# Tuning a helical minibinder against a cupin domain

The target is a cupin type-2 domain-containing protein from Rhodospirillales, and the starting design is a 64-residue minibinder with three helices.

Target sequence: MHVFDLEKEQEFNAEKHVEKILKTVGGGDVTVACWEPGQKSPNHCHPDATEIYFCFEGGGIMKTNDSQVDIIPGSFVVHPPGEVHEYTNGRERTMLFRVRYGKDMASQHV

Starting design: GEDEEEEEGIRELIENMSPESREDFRELAQIMLEALQAMNPDDPVVVRAYRIFSRILELLEEEQ

A model of the two together, with the target as the first chain:
């Protein structure tokens, strides 16, 4: 039985964004990720994993080397294996739901 | 339109999954759907999440 209340699972930290893994399945995970205004995730990629984000609240800018997109509530984003990406939160608290799956969950910081 | 581009994006995502990843992702997507049951069903964002992940599960059942 999987009983998750995403609003109750949210955690925020004044010094950095918080990623809270709710469940792992094989080599993947389901995670709720939370940013205070202006917080930024490091530029990184997952060479052997895909990441999918869905924005429930807030928003910001998601960047790759050659593109950027506005994230708003309802945004659904896919980062294929090896795609370097960086998220910068906007002026509101943001809650993103993340699914990650693939052969290896290790990240590479760039 | 946007709905058709969204549908194509979902199909491409699934088409590019390995068989092992499809099985893992199926369970992960089901966890998302179960989490959505605890959220406000009248929230348009919750409705959209439910529709997307339900569609993903439907397509995974169709196997390629």

The binder lies against a largely hydrophobic face of the target's strands. Its helix 2 runs from the target's Tyr101 and Val25 across to Phe4 and Leu6, while helix 3 covers the target's Phe54, Phe56 and Phe76. From helix 1, Leu13 reaches the target's Ile52 and Val78.

All structures and binding outcomes here are computed, and none has been measured in an experiment. Each candidate carries one or more binder mutations and is compared with the working design, the best found up to that point.

## Ile31 to Gln

Changing Ile31 to Gln gives a poorer predicted binder. In helix 2, the isoleucine packs against the target's Phe4, Lys23 and Val30. The glutamine candidate has no reliable pose to inspect, but a polar amide plausibly suits this greasy pocket less well.

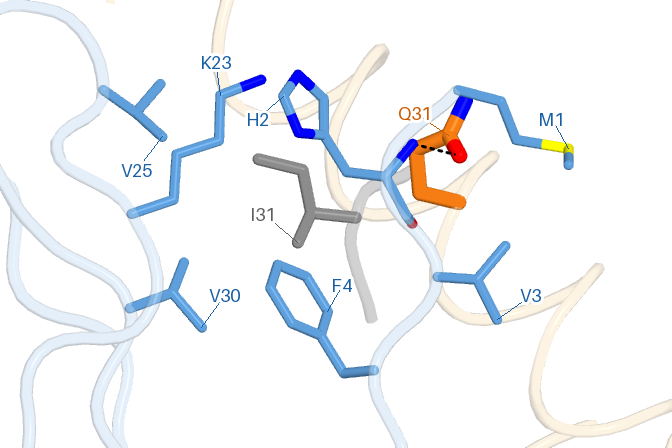
Ile31 to Gln near the target's Phe4, Lys23 and Val30, with the old side chain gray, the new one orange and target residues blue. Only one of the repeated predictions is pictured each time, with dashes for its possible hydrogen bonds; the text goes by what most predictions agree on, which may be fewer bonds.

## Leu28 to Ile, Ile31 to Thr and Met39 to Glu

Together, Leu28 to Ile, Ile31 to Thr and Met39 to Glu rank lower. Ile28 keeps the target's Val25, Val30 and Val99 but loses Gly28 and Asp29. Thr31 hydrogen-bonds to the target's Lys23 while giving up Phe4 and Val30. In the loop after helix 2, Glu39 only grazes the target's Leu6, where methionine covered Leu6 and Phe56. Although the binder's Ala35 picks up Phe4, the overall loss of nonpolar packing is the likely cost.

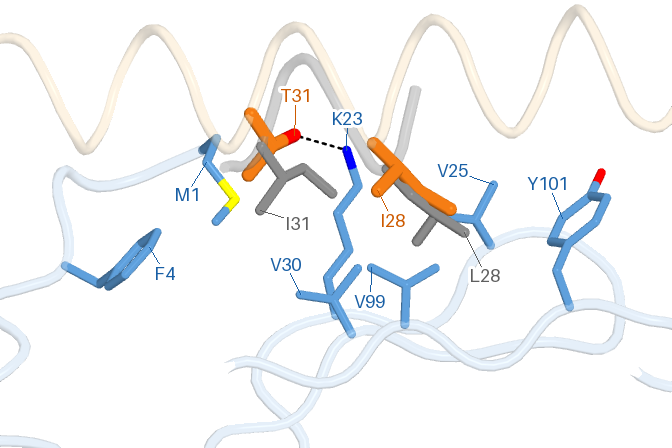
Leu28 to Ile and Ile31 to Thr, with the target's Phe4, Lys23, Val25, Val30 and Val99.

## Met17 to Ile

Met17 to Ile leaves predicted binding about the same. Either side chain rests on the target's Tyr101 from the loop after helix 1. The binder's Leu13 loses the target's Val78, and Ser21 loses Tyr101, at no evident cost. The working design keeps methionine.

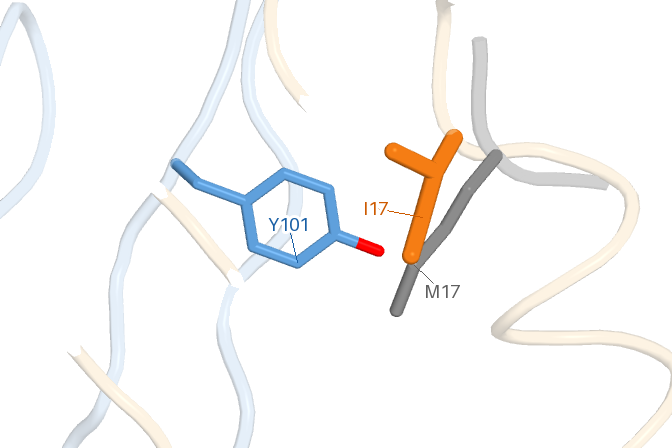
Met17 to Ile beside the target's Tyr101.

## Ser21 to Leu, Arg48 to Lys and Ile52 to Tyr

The predicted effect of combining Ser21 to Leu, Arg48 to Lys and Ile52 to Tyr is strongly negative, and the pose becomes uncertain. Originally, Ser21 touches the target's Tyr101. In helix 3, Arg48 lies on the target's Phe54 and hydrogen-bonds to the Gly74 backbone, while Ile52 meets Phe54 and Phe76. Lysine may miss that bond and tyrosine may crowd the rings, but the blame cannot be assigned.

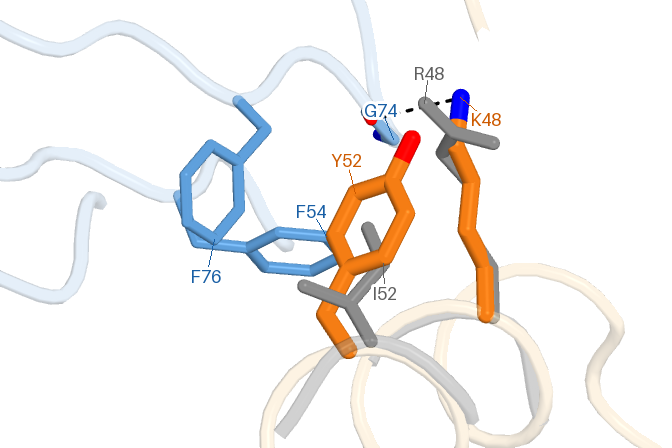
Arg48 to Lys and Ile52 to Tyr near the target's Phe54, Gly74 and Phe76.

## Leu13 to Lys

Leu13 to Lys is predicted to diminish binding sharply. The leucine sits against the target's Ile52 and Val78, and no convincing complex emerges without it. Placing a charge against these hydrocarbon side chains probably costs both packing and hydration.

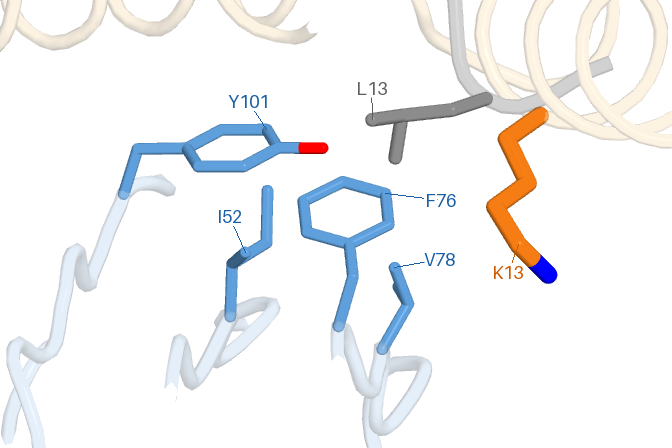
Leu13 to Lys with the target's Ile52, Phe76, Val78 and Tyr101.

## Ser21 to Glu

With Ser21 to Glu, the candidate is a better predicted binder and becomes the working design. Near the start of helix 2, glutamate keeps the contact with the target's Tyr101 and extends to Gly102. Its reach may help, as may its compatibility with a helix's first turn. Elsewhere, the binder's Ala35 gains the target's Phe4, while Met39 loses Leu6 and Phe53 loses Phe76.

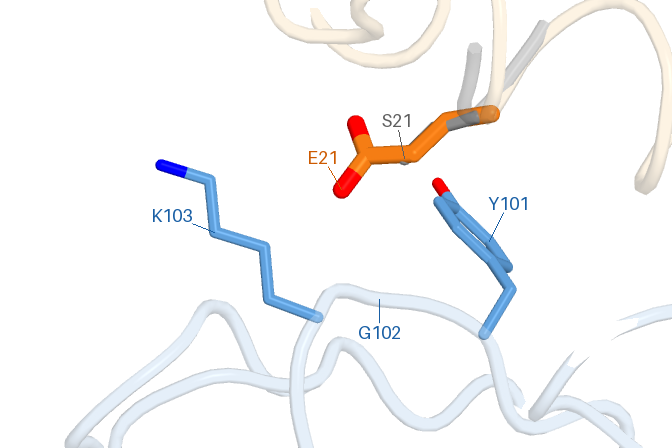
Ser21 to Glu beside the target's Tyr101, Gly102 and Lys103.

## Glu34 to Tyr, Val45 to Tyr and Arg48 to Trp

A candidate with Glu34 to Tyr, Val45 to Tyr and Arg48 to Trp ranks far lower and cannot be placed with confidence. In the working design, Glu34 touches the target's Met1 and His2, and Val45 fits against Phe54, Phe56 and Pro73. Glu34 and Arg48 also hydrogen-bond to the target backbone, at His2 and Gly74 respectively. The bulky rings may disrupt these bonds or overfill the interface.

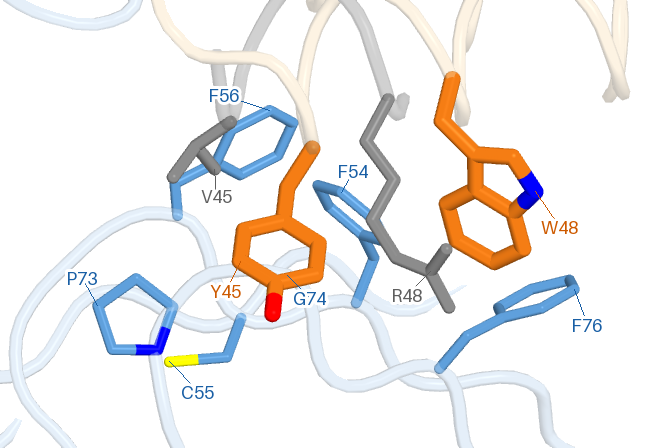
Val45 to Tyr and Arg48 to Trp near the target's Phe54, Phe56, Pro73 and Gly74.

## Asp24 to Thr

Asp24 to Thr is predicted to boost binding and is carried forward. The aspartate in helix 2 packs on the target's Val25, whereas threonine only brushes Val25, Gly27, Gly28 and Tyr101. The binder's Leu28 gains contact with the target's Gly28, and Glu21 loses Gly102. These small shifts explain little, though removing a charge beside nonpolar surface may help.

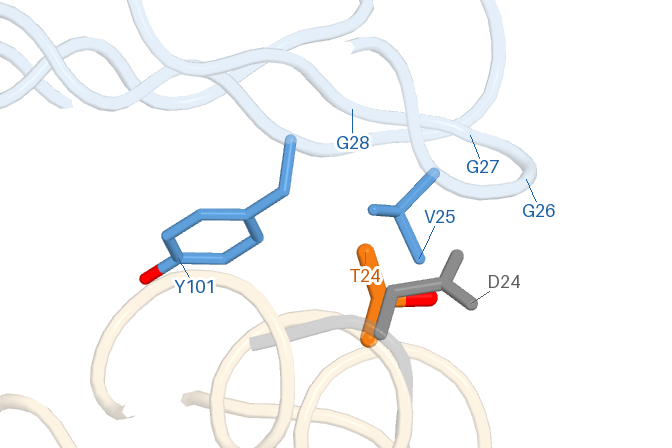
Asp24 to Thr with the target's Val25, Gly27, Gly28 and Tyr101.

## Gly9 to Glu

Gly9 to Glu makes no appreciable difference to the ranking. Neither residue has a lasting target contact from this spot in helix 1, so the neutral result is unsurprising. Glycine stays.

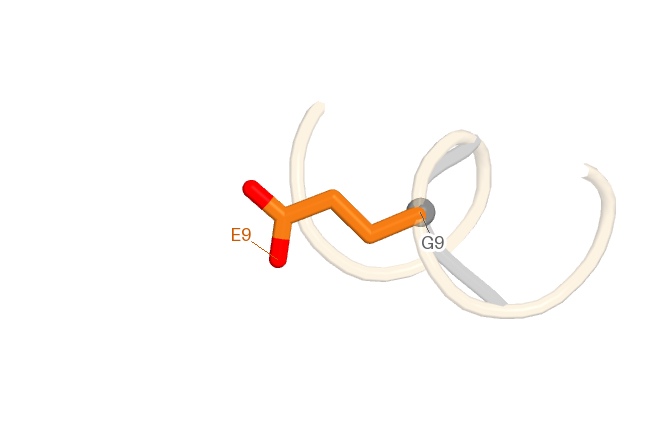
Gly9 to Glu, with no target residue close enough to draw.

## Thr24 to Gln, Val45 to Ile and Arg48 to Asn

Combining Thr24 to Gln, Val45 to Ile and Arg48 to Asn yields a poorer predicted binder. Gln24 forms hydrogen bonds to the target backbone at Val25, Gly26 and Gly102, and Ile45 adds Gly74 to valine's contacts. The shorter Asn48, however, loses the bond to Gly74 and hardly reaches Phe54. That loss may outweigh the gains, although this candidate cannot separate the mutations.

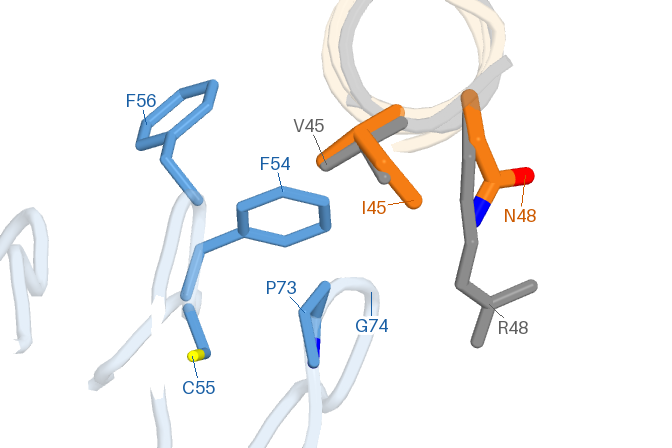
Val45 to Ile and Arg48 to Asn near the target's Phe54, Phe56, Pro73 and Gly74.

## Leu13 to Gly, Glu27 to Leu and Ile52 to Phe

Leu13 to Gly, Glu27 to Leu and Ile52 to Phe together rank much lower, with no dependable pose. Glycine removes the side chain that met the target's Ile52 and Val78, a plausible cause given the lysine result. The other mutations alter residues that touched the target's Val25 and Phe76 and could also contribute.

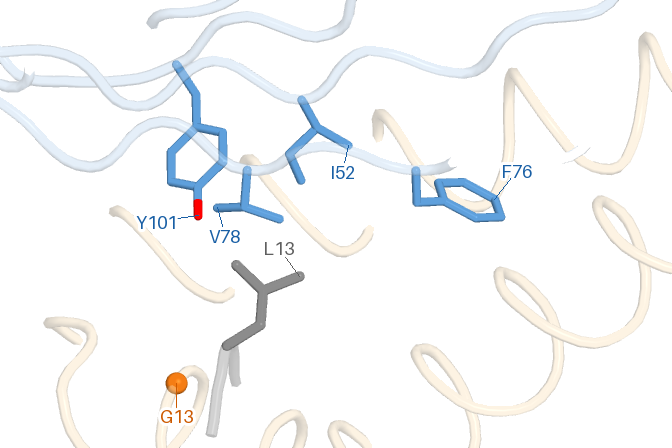
Leu13 to Gly with the target's Ile52, Phe76, Val78 and Tyr101.

## Met39 to Glu

On its own, Met39 to Glu has a negative predicted effect. Methionine packs on the target's Phe56. Glutamate instead touches Leu6 and hydrogen-bonds to its backbone, but comes close to the target's Asp5. Charge repulsion and the lost aromatic contact appear to outweigh the new bond.

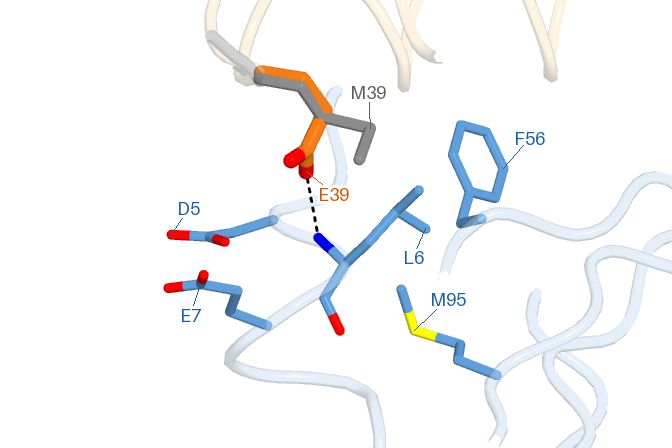
Met39 to Glu near the target's Asp5, Leu6 and Phe56.

## Ala35 to Gln

Ala35 to Gln is predicted to diminish binding. Like alanine, glutamine contacts the target's Phe4 and Leu6 from helix 2, and it adds a hydrogen bond to the Phe4 backbone. The binder's Ile31 loses Phe4, however, even as Met39 regains Leu6. The bond may not repay the cost of bringing an amide into nonpolar surroundings.

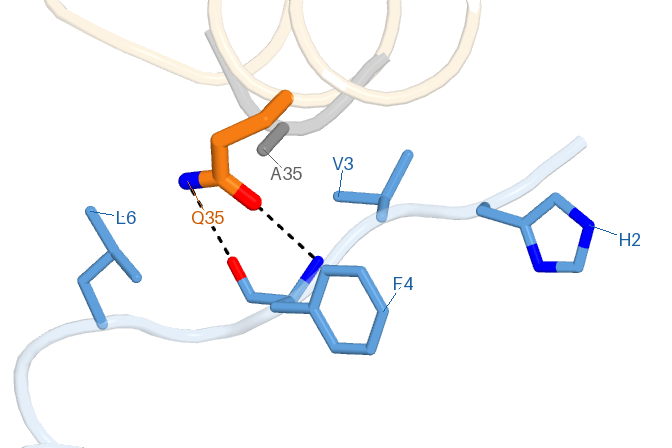
Ala35 to Gln beside the target's Phe4 and Leu6.

## Glu27 to Ser

The ranking holds steady with Glu27 to Ser. Both residues touch the target's Val25 from helix 2, suggesting that this contact needs neither length nor charge. The mutation is not kept.

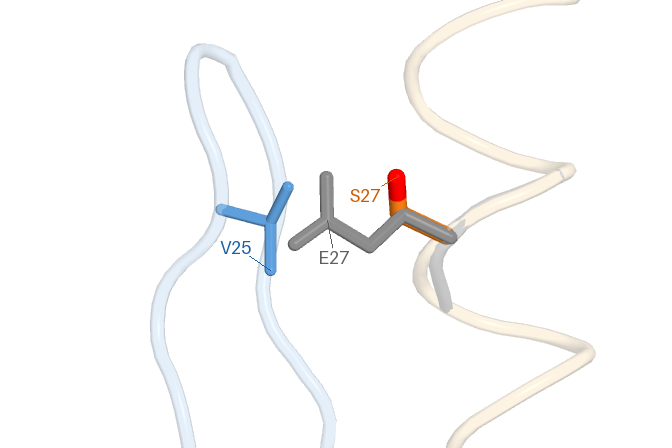
Glu27 to Ser beside the target's Val25.

## Glu5 to Arg, Ile10 to Leu and Ala38 to Val

The candidate with Glu5 to Arg, Ile10 to Leu and Ala38 to Val ranks higher, and all three mutations enter the working design. In helix 1, position 5 makes no stable target contact either way, but Leu10 reaches the target's Phe76, which isoleucine did not. At the end of helix 2, Val38 packs against the target's Val3 and Asp5, where alanine only skimmed Phe4 and Asp5. Added packing is a reasonable explanation, though no single mutation can be credited.

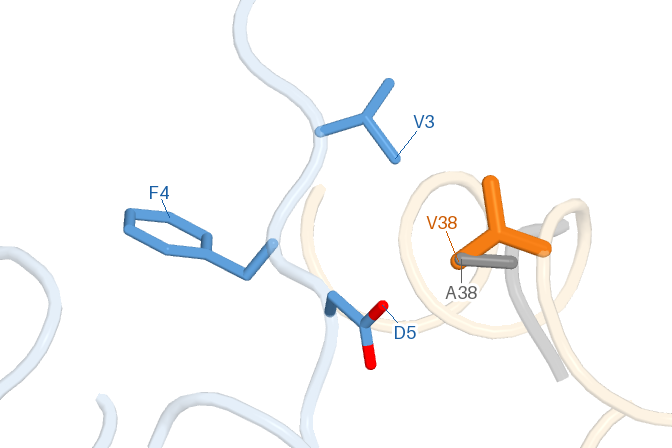
Ala38 to Val with the target's Val3, Phe4 and Asp5.

## Glu27 to Gln, Leu36 to Met and Val45 to Thr

Predicted binding diminishes with Glu27 to Gln, Leu36 to Met and Val45 to Thr. Gln27 still meets the target's Val25, but Met36 in helix 2 nearly loses leucine's contact with Phe56. Thr45 keeps valine's partners while bringing a hydroxyl to the target's Phe54, Phe56 and Pro73. The binder's Ile31 also slips off the target's Val30. Looser, more polar coverage of the aromatic patch may be responsible.

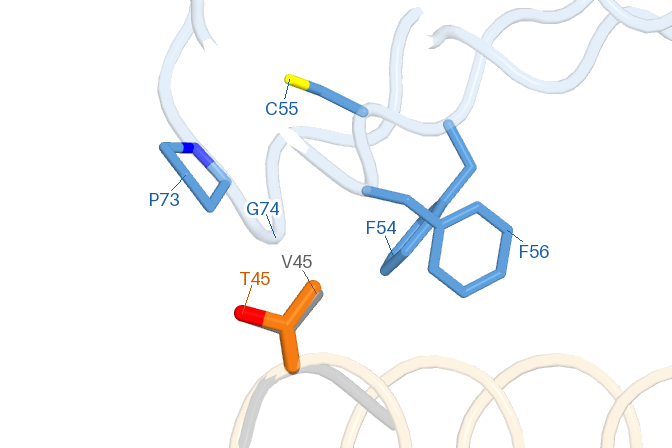
Val45 to Thr near the target's Phe54, Phe56 and Pro73.

## Gly9 to Glu in the updated design

Made in the current working design, Gly9 to Glu again ranks about level. The position still has no consistent contact with the target, and glycine is retained.

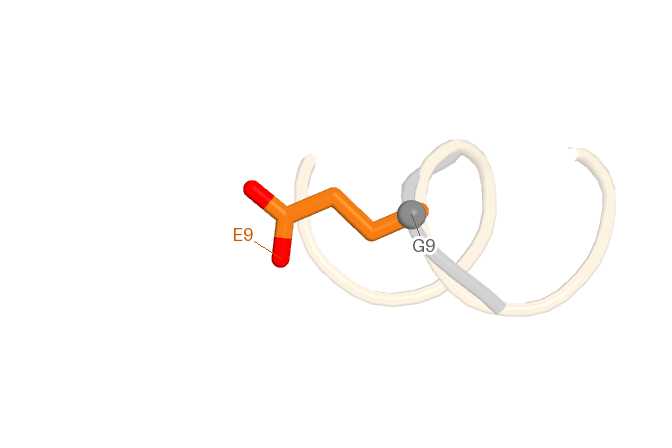
Gly9 to Glu, shown without target residues because none lies near enough.

## Ile31 to Arg

Ile31 to Arg produces a far poorer predicted binder. Isoleucine's packing on the target's Phe4, Lys23 and Val30 disappears, and arginine places its positive charge near Lys23. The binder's Leu28 also loses the target's Gly28, while Met39 gains Leu6. Repulsion probably compounds the problem of a polar side chain in this pocket.

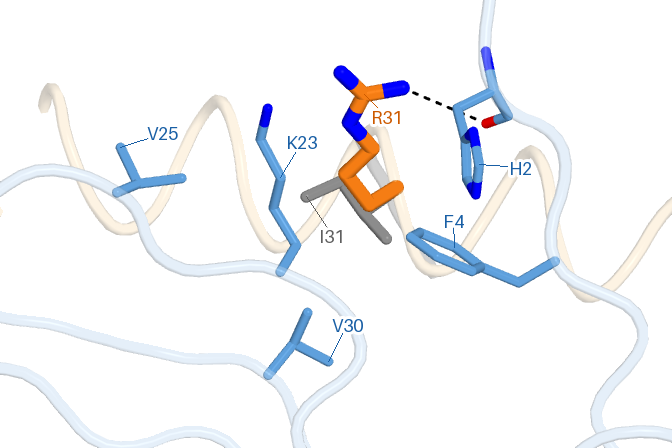
Ile31 to Arg with the target's Phe4, Lys23 and Val30.

## Ala35 to Ile

The predicted effect of Ala35 to Ile is neutral, so alanine remains. Alanine here touches only the target's Leu6, while isoleucine also reaches Phe4 and Phe97, and the binder's Met39 regains Leu6. The extra contacts bring no clear benefit, but they suggest that glutamine's difficulty was polarity more than size.

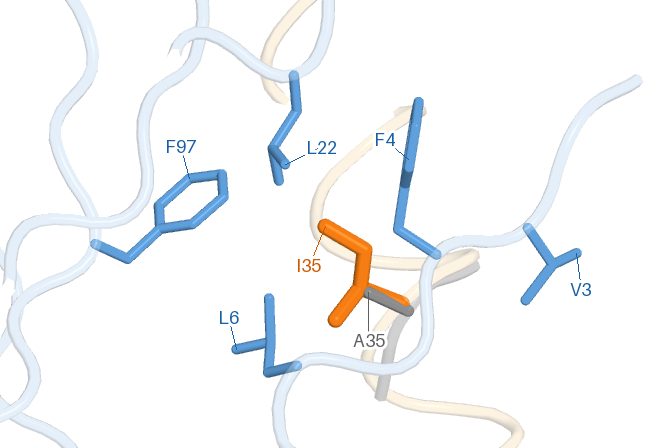
Ala35 to Ile near the target's Phe4, Leu6 and Phe97.

## The final design

The best design carries Glu5 to Arg, Ile10 to Leu, Ser21 to Glu, Asp24 to Thr and Ala38 to Val. It ranks far higher than the starting design, and its interface is predicted with confidence.

Final sequence: GEDEREEEGLRELIENMSPEERETFRELAQIMLEALQVMNPDDPVVVRAYRIFSRILELLEEEQ

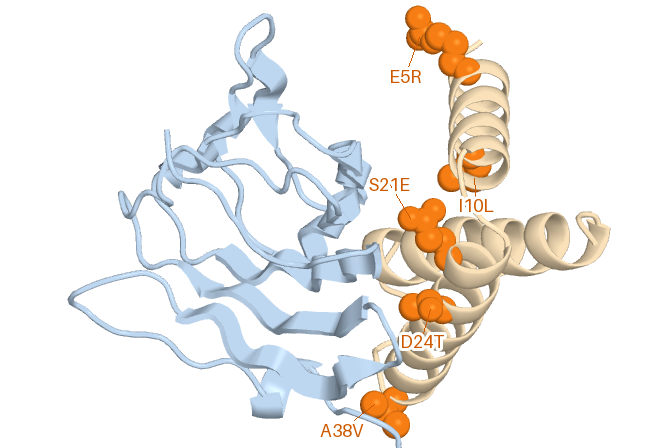
The final complex, with the target pale blue, the binder pale orange and side chains that differ from the start as orange spheres.

## What this target wants from a binder

The predictions favor a continuous hydrophobic face. Binder position 13 wants a nonpolar side chain against the target's Ile52 and Val78, as does position 31 against Phe4, Lys23 and Val30. The binder's Phe25 and Leu28 cover the region around the target's Val99, while Met32, Leu36, Met39, Val45, Ala49 and Ile52 cover the patch around Phe54 and Phe56. Most of these were never changed alone, so their individual importance is inferred. Arg48, with its bond to the target's Gly74 backbone, is worth keeping, though it too was only changed alongside other residues.

The predicted gains come at the rim: glutamate at binder position 21, threonine at 24, and Leu10 and Val38 in combination with Arg5. Positions 9, 17 and 27 tolerate some change, and position 35 accepts alanine or isoleucine.

The predictions argue against polar or charged groups in the hydrophobic pockets, a positive charge near the target's Lys23, a negative one near its Asp5, and several bulky rings added at once. A new hydrogen bond is not enough to improve predicted binding when it comes at the expense of nonpolar packing.